User: The target is an ESAT-6-like protein from Streptomycetaceae.

Target sequence: MPGELKVHFETLAEATEELDSVAKALEEHLAELDRAVSRIAESWEGDAHEAFHGYYQQWSSASRSLHRTVRTLHKSLRTAHGNYSAARAANLRMWGRR

Starting binder: QAIIALAFIELANNKRFLNIIFKEAEAMKDAPKDADDDDDDDDDDDDDDDEAIEAIEKFLEIIIKSFSSIQKLQKILSKIEIALLKAA

The two are predicted to dock like this:
């Protein structure tokens, strides 16, 4: 039974690190998008640009909300992983190293 | 989980957003000149128009990468959810 729980725990740890990596990439992409939109706004004006700006703001707001939620989830998963690792080490000392 | 699902639904509508942006970029490349009908007015207007088109093309490149990252997040969140349910 510990082997099965260990495998699920390691899979969760791997997914947690992937989550952090992809979330950081998304944040960097969002920052690059803001800069690109600013350059577009300097060069391109009119009704089509107003529509573009409105759609971008809606999409950006949703993306930043998703990013914030993912960051909160990642923090919770790191805390759970750390608590599990500490508990596992303590259990190994109590009964595995007599 | 409903909040995350709502965010993914809003982001999935990005295809309409991307299509609008692609159509606008195509229109800017084909926009007619307002010159007094000289046939050489197209003699390389890579001033502001080309910079605007390049900025839009750069934006489209980055937004596609952002959409790919969002899809990866969705897959990762599904893996985490399954792992948590099986651990319970």
């Amino acid at each position: 039974m510990p082997g099965e729980l260990k495998v699920h725990f390691e899979t969760l740890a791997e997914a947690t690190e992937e989550l952090d990596s992809v979330a950081k990439a998304l944040e960097e992409h969002l920052a690059e998008l803001d800069r690109a939109v600013s350059r577009i706004a300097e060069s391109w004006e009119g009704d089509a640009h107003e529509a573009f700006h409105g759609y971008y703001q809606q999409w950006s707001s949703a993306s930043r909300s998703l990013h914030r939620t993912v960051r909160t989830l990642h923090k919770s998963l790191r805390t759970a992983h750390g608590n599990y690792s500490a508990a596992r080490a303590a259990n190994l000392r109590m009964w595995g190293r007599r | 989980q409903a909040i995350i699902a709502l965010a993914f639904i809003e982001l999935a509508n990005n295809k309409r957003f991307l299509n609008i942006i692609f159509k606008e970029a195509e229109a800017m490349k084909d926009a007619p000149k307002d010159a007094d009908d000289d046939d050489d007015d197209d003699d390389d207007d890579d001033d502001d128009d080309d910079e605007a088109i390049e900025a839009i093309e750069k934006f489209l490149e980055i937004i596609i990468k952002s959409f790919s990252s969002i899809q990866k997040l969705q897959k990762i969140l599904s893996k985490i959810e399954i792992a948590l349910l099986k651990a319970a």

All structures here are modelled, so every effect on binding is a prediction rather than a measurement.

Is predicted binding lower or higher after I21→N + A87→L in the binder?

Reply: Higher. The starting binder has no reliable placement on the target, whereas this variant settles into one. L87, on the binder's second helix, rests against the target's H8, F9 and L12, while N21, on the first, only grazes the target's Y55. Leucine plausibly fills nonpolar space that alanine cannot reach, though either replacement could be responsible. This variant becomes the template.

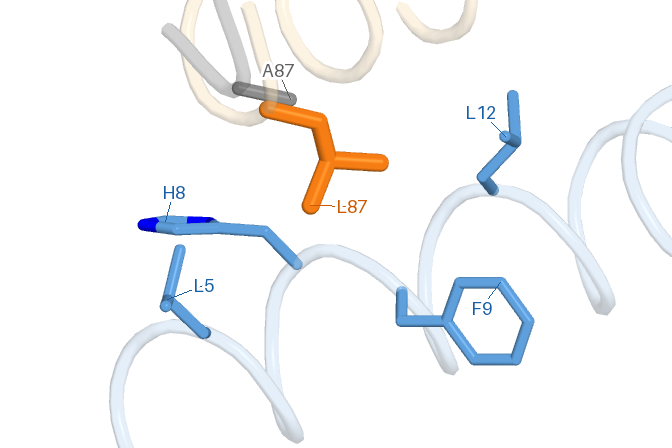
A87→L beside the target's H8, F9 and L12, with the old side chain gray, the new one orange and target residues blue. Dashes in these pictures mark polar contacts in a single prediction; the description keeps to bonds found in a majority of the models.

User: Which direction does the modelled affinity move with L73→M + L87→Y?

Reply: Downward. In the template, L73 lies against the target's V22 and V70, and L87 against its H8, F9 and L12. The variant cannot be placed with confidence, so its contacts are unknown. Flexible methionine or bulky tyrosine may fit these patches less well than leucine. The template stays.

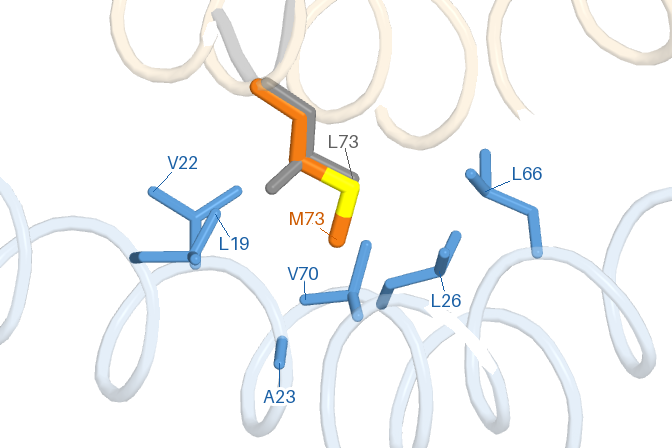
L73→M among the target's V22, L26, L66 and V70.

User: Predict the direction in which I56→L + L87→A shifts affinity.

Reply: Downward; affinity likely drops. The binder's I56 normally touches the target's I40, and restoring alanine at 87 removes the side chain that covers its H8, F9 and L12. The pose becomes uncertain again despite N21, which suggests that L87 matters, although the change at 56 may contribute.

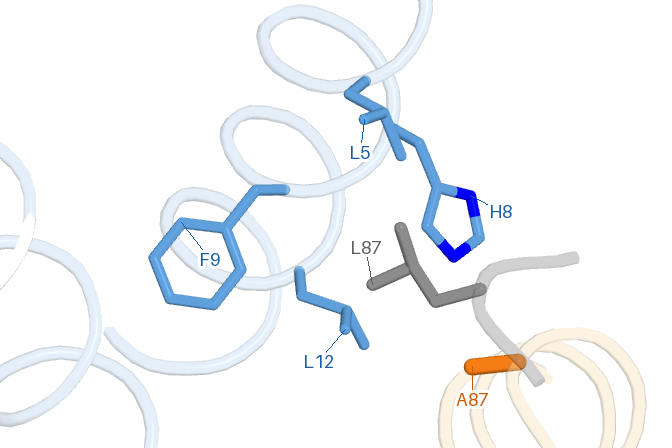
L87→A next to the target's H8, F9 and L12.

User: Is binding expected to be lower or higher after N14→R + A83→Y?

Reply: Lower. The template's N14 hydrogen-bonds to the target's S63, and A83 sits against its L12. Both replacements put a much larger side chain where a compact one already reaches the target. Crowding is a reasonable guess, but no dependable pose emerges to confirm it.

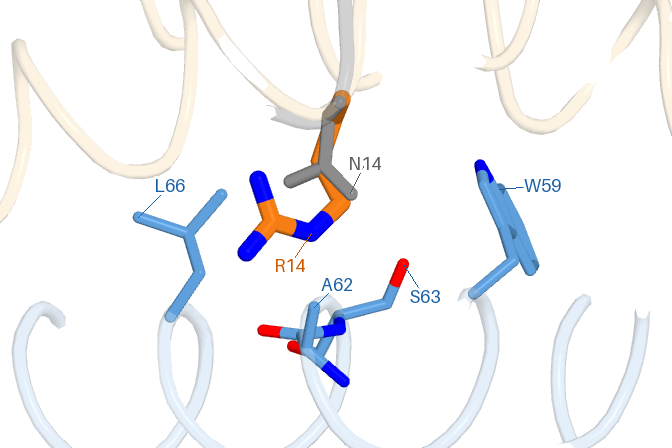
N14→R near the target's W59, A62, S63 and L66.

User: Which way does predicted affinity go with I3→N + I63→E?

Reply: Downward. The binder's I3 meets the target's L73, and I63 meets its L33 and W59. Swapping these isoleucines for an amide and an acid presumably gives up hydrophobic contact and asks polar groups to shed water without a partner. The variant's position on the target is unresolved.

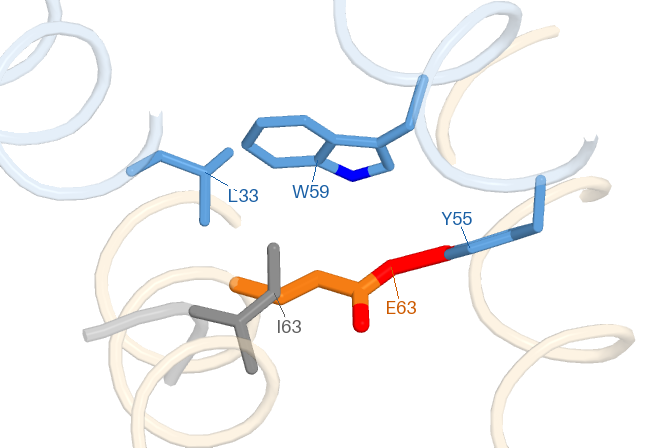
I63→E with the target's L33, Y55 and W59.

User: How would you expect I56→L + I80→D to shift affinity?

Reply: Downward; it likely drops a long way, and the binder's placement is again uncertain. The template's I80 nestles among the target's L12, A15, L19 and L77, a poor environment for a charged aspartate. I56→L, beside the target's I40, also appeared in a variant that lost less, so I80→D is the stronger suspect.

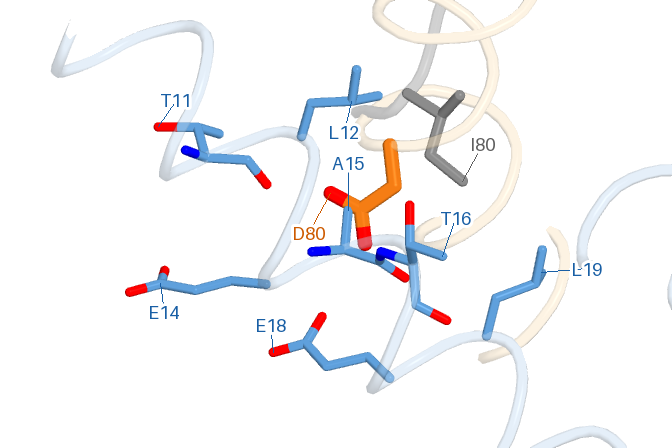
I80→D near the target's L12, A15 and L19, with the variant laid onto the template's pose.

User: Is modelled binding lower or higher after A55→R?

Reply: Higher. A55, on the binder's second helix, simply touches the target's R39 and I40. Arginine keeps both contacts and adds a salt bridge to the target's E42, plus hydrogen bonds to its S43 and the backbone of R39. The long side chain seems well suited to lying across the helix and delivering its charged tip to polar partners.

Elsewhere, the binder's N21 gains a hydrogen bond to the target's Y56 backbone, E24 meets the target's Y55, and F17 shifts from that tyrosine toward Q58. As the only replacement, R55 earns the credit, and this variant is the new template.

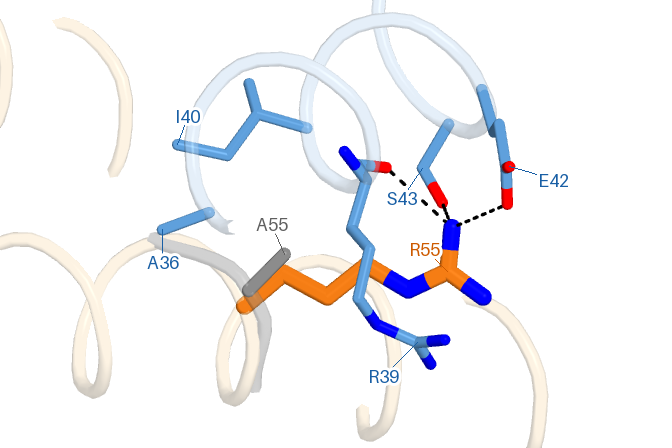
A55→R alongside the target's R39, I40, E42 and S43.

User: Which direction does the computed affinity take with I76→M + A83→W?

Reply: Steeply downward. The template's I76 fits among the target's A15, E18, L19 and V22, and A83 faces its L12. The variant has no trustworthy pose to inspect. It is the second to lose ground with a large ring at 83, hinting at limited room there, though losing the branched shape of I76 could also hurt.

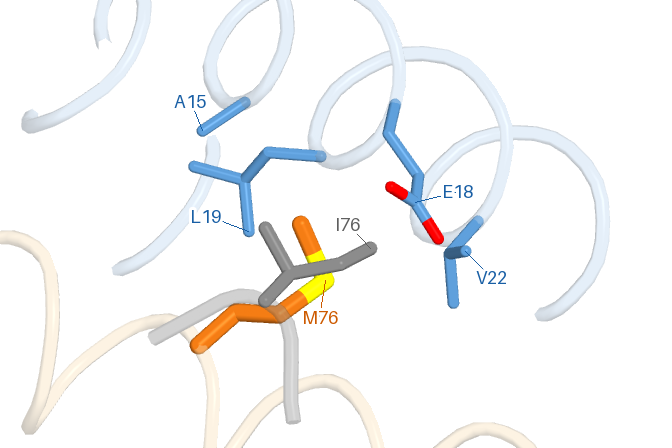
I76→M among the target's A15, E18, L19 and V22.

User: Predict how F17→Q + A31→S shifts affinity.

Reply: Upward; affinity likely rises a great deal. F17, on the binder's first helix, lies against the target's Q58, W59 and A62. Glutamine keeps the first two contacts and adds a hydrogen bond to the W59 backbone, which a phenyl ring cannot make. In the binder's loop, A31 has no lasting contact, and S31 only brushes the target's W44 and A48.

The binder's I3 also picks up the target's T72, and N21 its W59. The contacts point toward Q17, but an effect of S31 on the loop cannot be excluded. Both carry forward in the template.

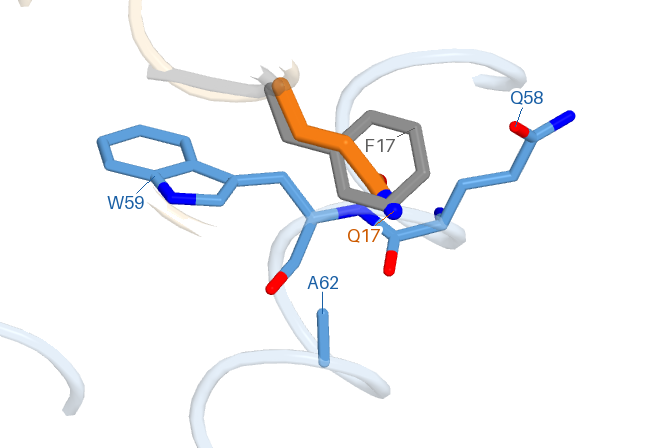
F17→Q beside the target's Q58, W59 and A62.

User: Is predicted binding lower or higher after Q17→Y + K33→R?

Reply: Much lower. Y17 touches the target's Q58, W59 and A62, as phenylalanine did, and the backbone hydrogen bond disappears. In the loop, K33 leans on the target's W44, but R33 finds no stable partner. The binder's I3, N21 and E24 each lose a contact too, although N21 gains another. This fits a preference for a slim polar group at 17, with the loop change a possible second cause.

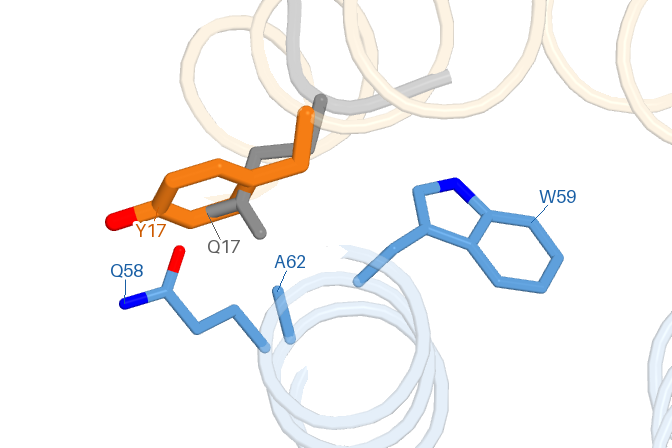
Q17→Y against the target's Q58, W59 and A62.

User: Where does the modelled affinity go with E10→D + N13→I?

Reply: Far downward. The binder's E10 hydrogen-bonds to the target's S65 and T69 and rests on its L66. Aspartate, one carbon shorter, keeps T69 and L66 but misses S65. Position 13 hardly reaches the target's A62 with either side chain. The binder's Q17 and N21 also lose their hydrogen bonds to the target backbone, so the disturbance seems to spread along the first helix.

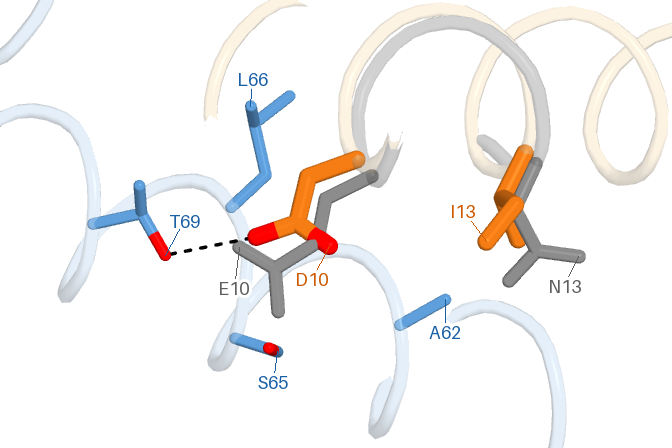
E10→D + N13→I near the target's A62, S65, L66 and T69.

User: What shift in affinity do you predict for E10→L + K65→S?

Reply: Downward; a large drop is likely. L10 touches the target's L66 and T69 but cannot form either of glutamate's hydrogen bonds. On the binder's second helix, K65 lies along the target's H29, which serine scarcely reaches. The binder's Q17 loses its hydrogen bond as well. Both helices give something up, so the cost cannot be assigned to one replacement.

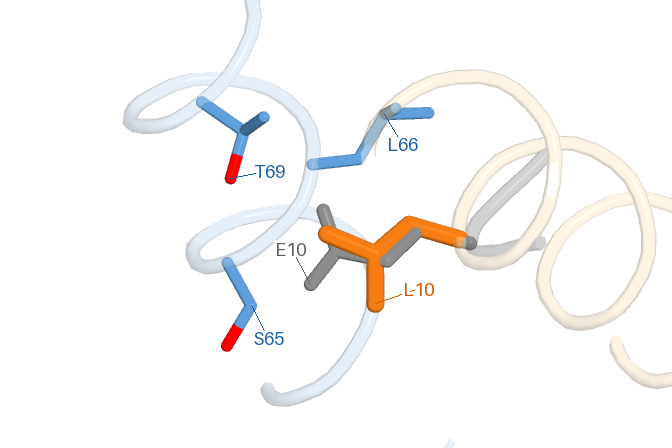
E10→L facing the target's S65, L66 and T69.

User: Is expected binding lower or higher after E24→Y + M28→N?

Reply: Neither; essentially the same. Y24 keeps glutamate's contacts with the target's F52 and Y55, adds A51 and hydrogen-bonds to the A48 backbone. Meanwhile M28 spans the target's W44, A48, H49 and F52, and asparagine retains only W44. The binder's P32 takes over from K33 at that tryptophan, and Q17 loses its hydrogen bond. Gains and losses may cancel, and the template is kept.

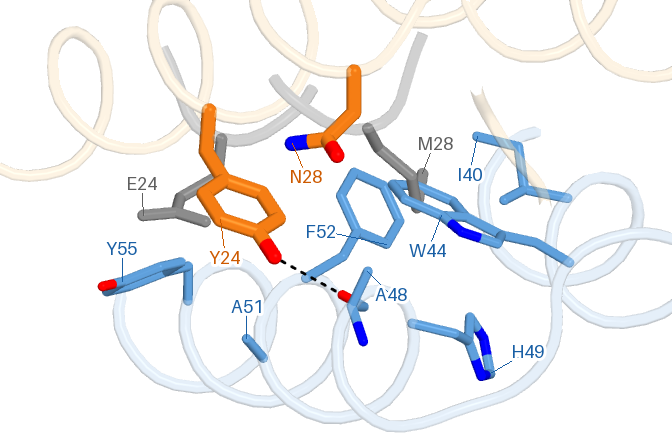
E24→Y + M28→N around the target's W44, A48, H49, A51, F52 and Y55.

User: Which direction does predicted affinity move with I4→F + A83→M?

Reply: Sharply downward. F4 meets the target's L73 just as isoleucine does, and M83 extends beyond the target's L12 to T11 and A15. Although new contacts appear elsewhere too, the binder's N14 and Q17 lose their hydrogen bonds to the target's W59, and A25 leaves its F52. Added bulk near the ends of the interface may unseat the middle, consistent with the earlier enlargements at 83.

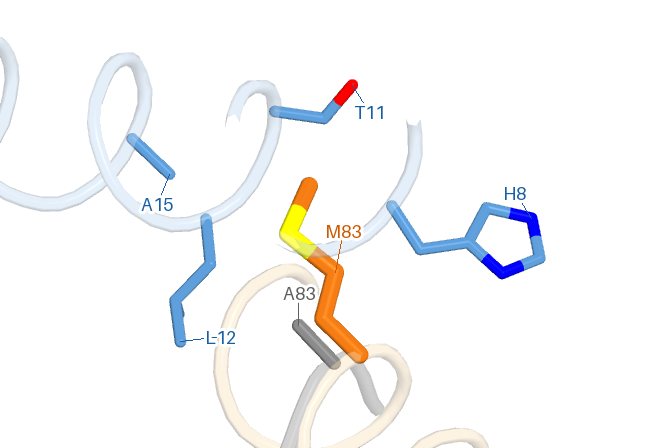
A83→M beside the target's H8, T11, L12 and A15.

User: Predict which way I4→F + A25→F shifts affinity.

Reply: Downward; affinity likely falls substantially. F4 again gains no partner beyond the target's L73. A25 touches only the target's F52, while F25 also reaches Y55 and Y56, but the binder's Q17 comes away from both Q58 and W59. The ring may prop the helices apart. Since I4→F appears in two large losses, it could be responsible instead.

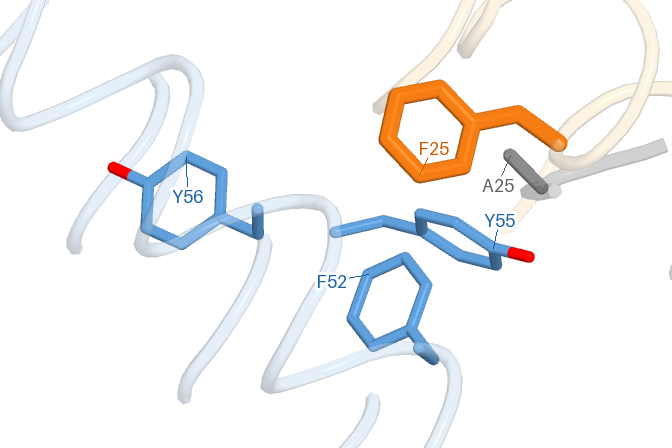
A25→F against the target's F52, Y55 and Y56.

User: Is computed binding lower or higher after E10→Q + L87→M?

Reply: Lower. Q10 keeps the hydrogen bond to the target's T69 and the contact with L66, but lets go of S65. M87 covers the target's L5, H8 and F9, as leucine does in this template, and adds L12. All three replacements at 10 lose S65, suggesting that glutamate's length and charge both count, though none is tested alone.

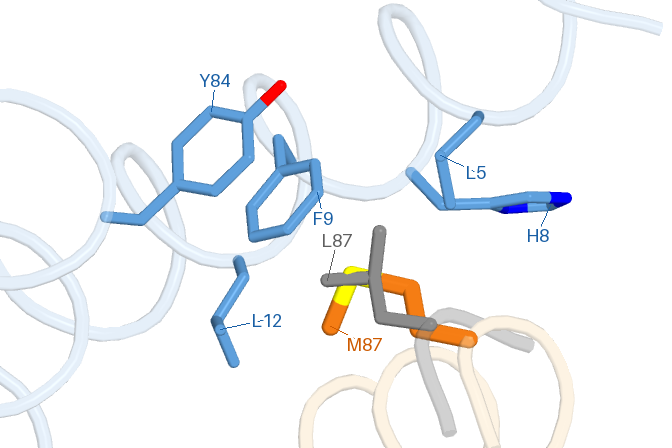
L87→M with the target's L5, H8, F9 and L12.

User: Which way does the modelled affinity move with Q17→S + I20→F?

Reply: Strongly downward. Serine still touches the target's W59, but loses Q58 and the backbone hydrogen bond. F20 sits on the target's Y55 as isoleucine does, with no additional partner. Polarity alone appears insufficient at 17, where glutamine's reach probably matters, although the larger ring at 20 may share the blame.

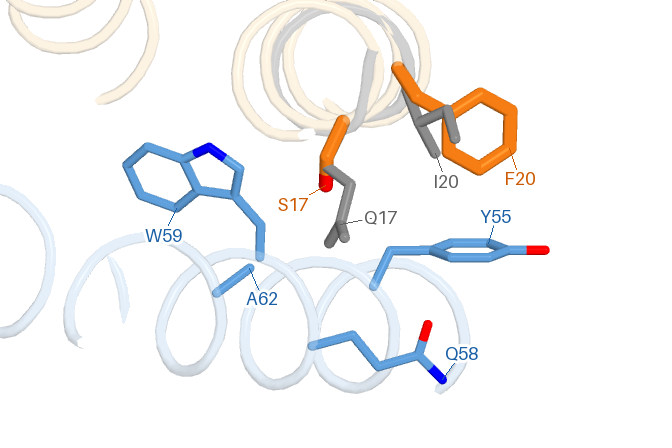
Q17→S + I20→F near the target's Y55, Q58, W59 and A62.

User: Predict the direction in which L6→V + L73→I shifts affinity.

Reply: Downward; affinity likely drops considerably. The binder's L6 rests on the target's T69, which the shorter valine nearly misses. Its L73 bridges the target's V22, L66 and V70, whereas isoleucine keeps only V22. Both new residues branch close to the backbone, which may cost reach and suits a helix less well than leucine.

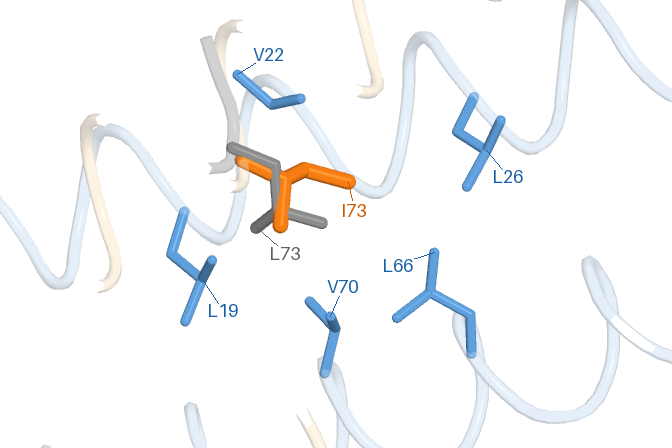
L73→I among the target's V22, L26, L66 and V70.

User: Which design comes out best, and what does this target want from a binder?

Reply: The best is the template carrying F17→Q + I21→N + A31→S + A55→R + A87→L. It has a confidently modelled interface and is predicted to bind far better than the start.

Its sequence: QAIIALAFIELANNKRQLNINFKEAEAMKDSPKDADDDDDDDDDDDDDDDEAIERIEKFLEIIIKSFSSIQKLQKILSKIEIALLKLA

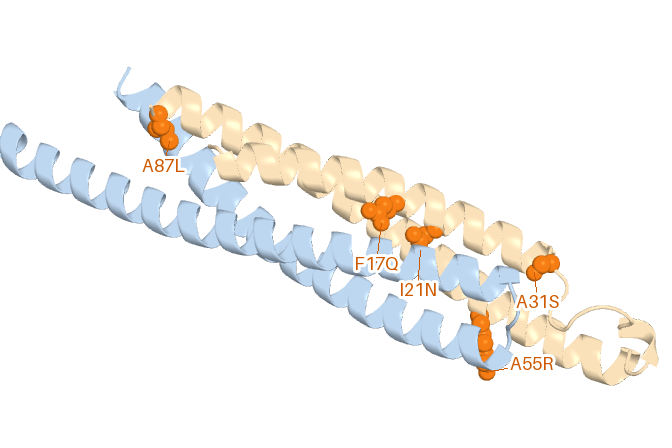
The whole final complex, with the target pale blue, the binder pale orange and side chains that differ from the start as orange spheres.

The predictions favor closely fitted hydrophobic side chains along the binder's second helix: I56 and I63 at the target's I40 and W59, L73 at its V22, L66 and V70, I76 and I80 around its A15, and L87 at its L5, H8 and F9. The binder's F59 also makes broad contact but is never varied. Arginine at 55, reaching the target's E42 and S43, is the one gain shown in isolation.

On the first helix, they favor polar side chains of the right length: E10 for the target's S65 and T69, N14 for its W59 and S63, Q17 for the W59 backbone, and N21 for the backbone of Y55 and Y56. Binder positions 24 and 28 tolerate at least one joint change.

They disfavor acids at the binder's hydrophobic positions 63 and 80, extra bulk at 4, 25 and 83, a ring or a very short side chain at 17, and even similar substitutes for the leucines at 6 and 73. These warnings come from paired replacements, so each is an inference, but together they suggest that this target rewards fit and well-placed hydrogen bonds more than added size.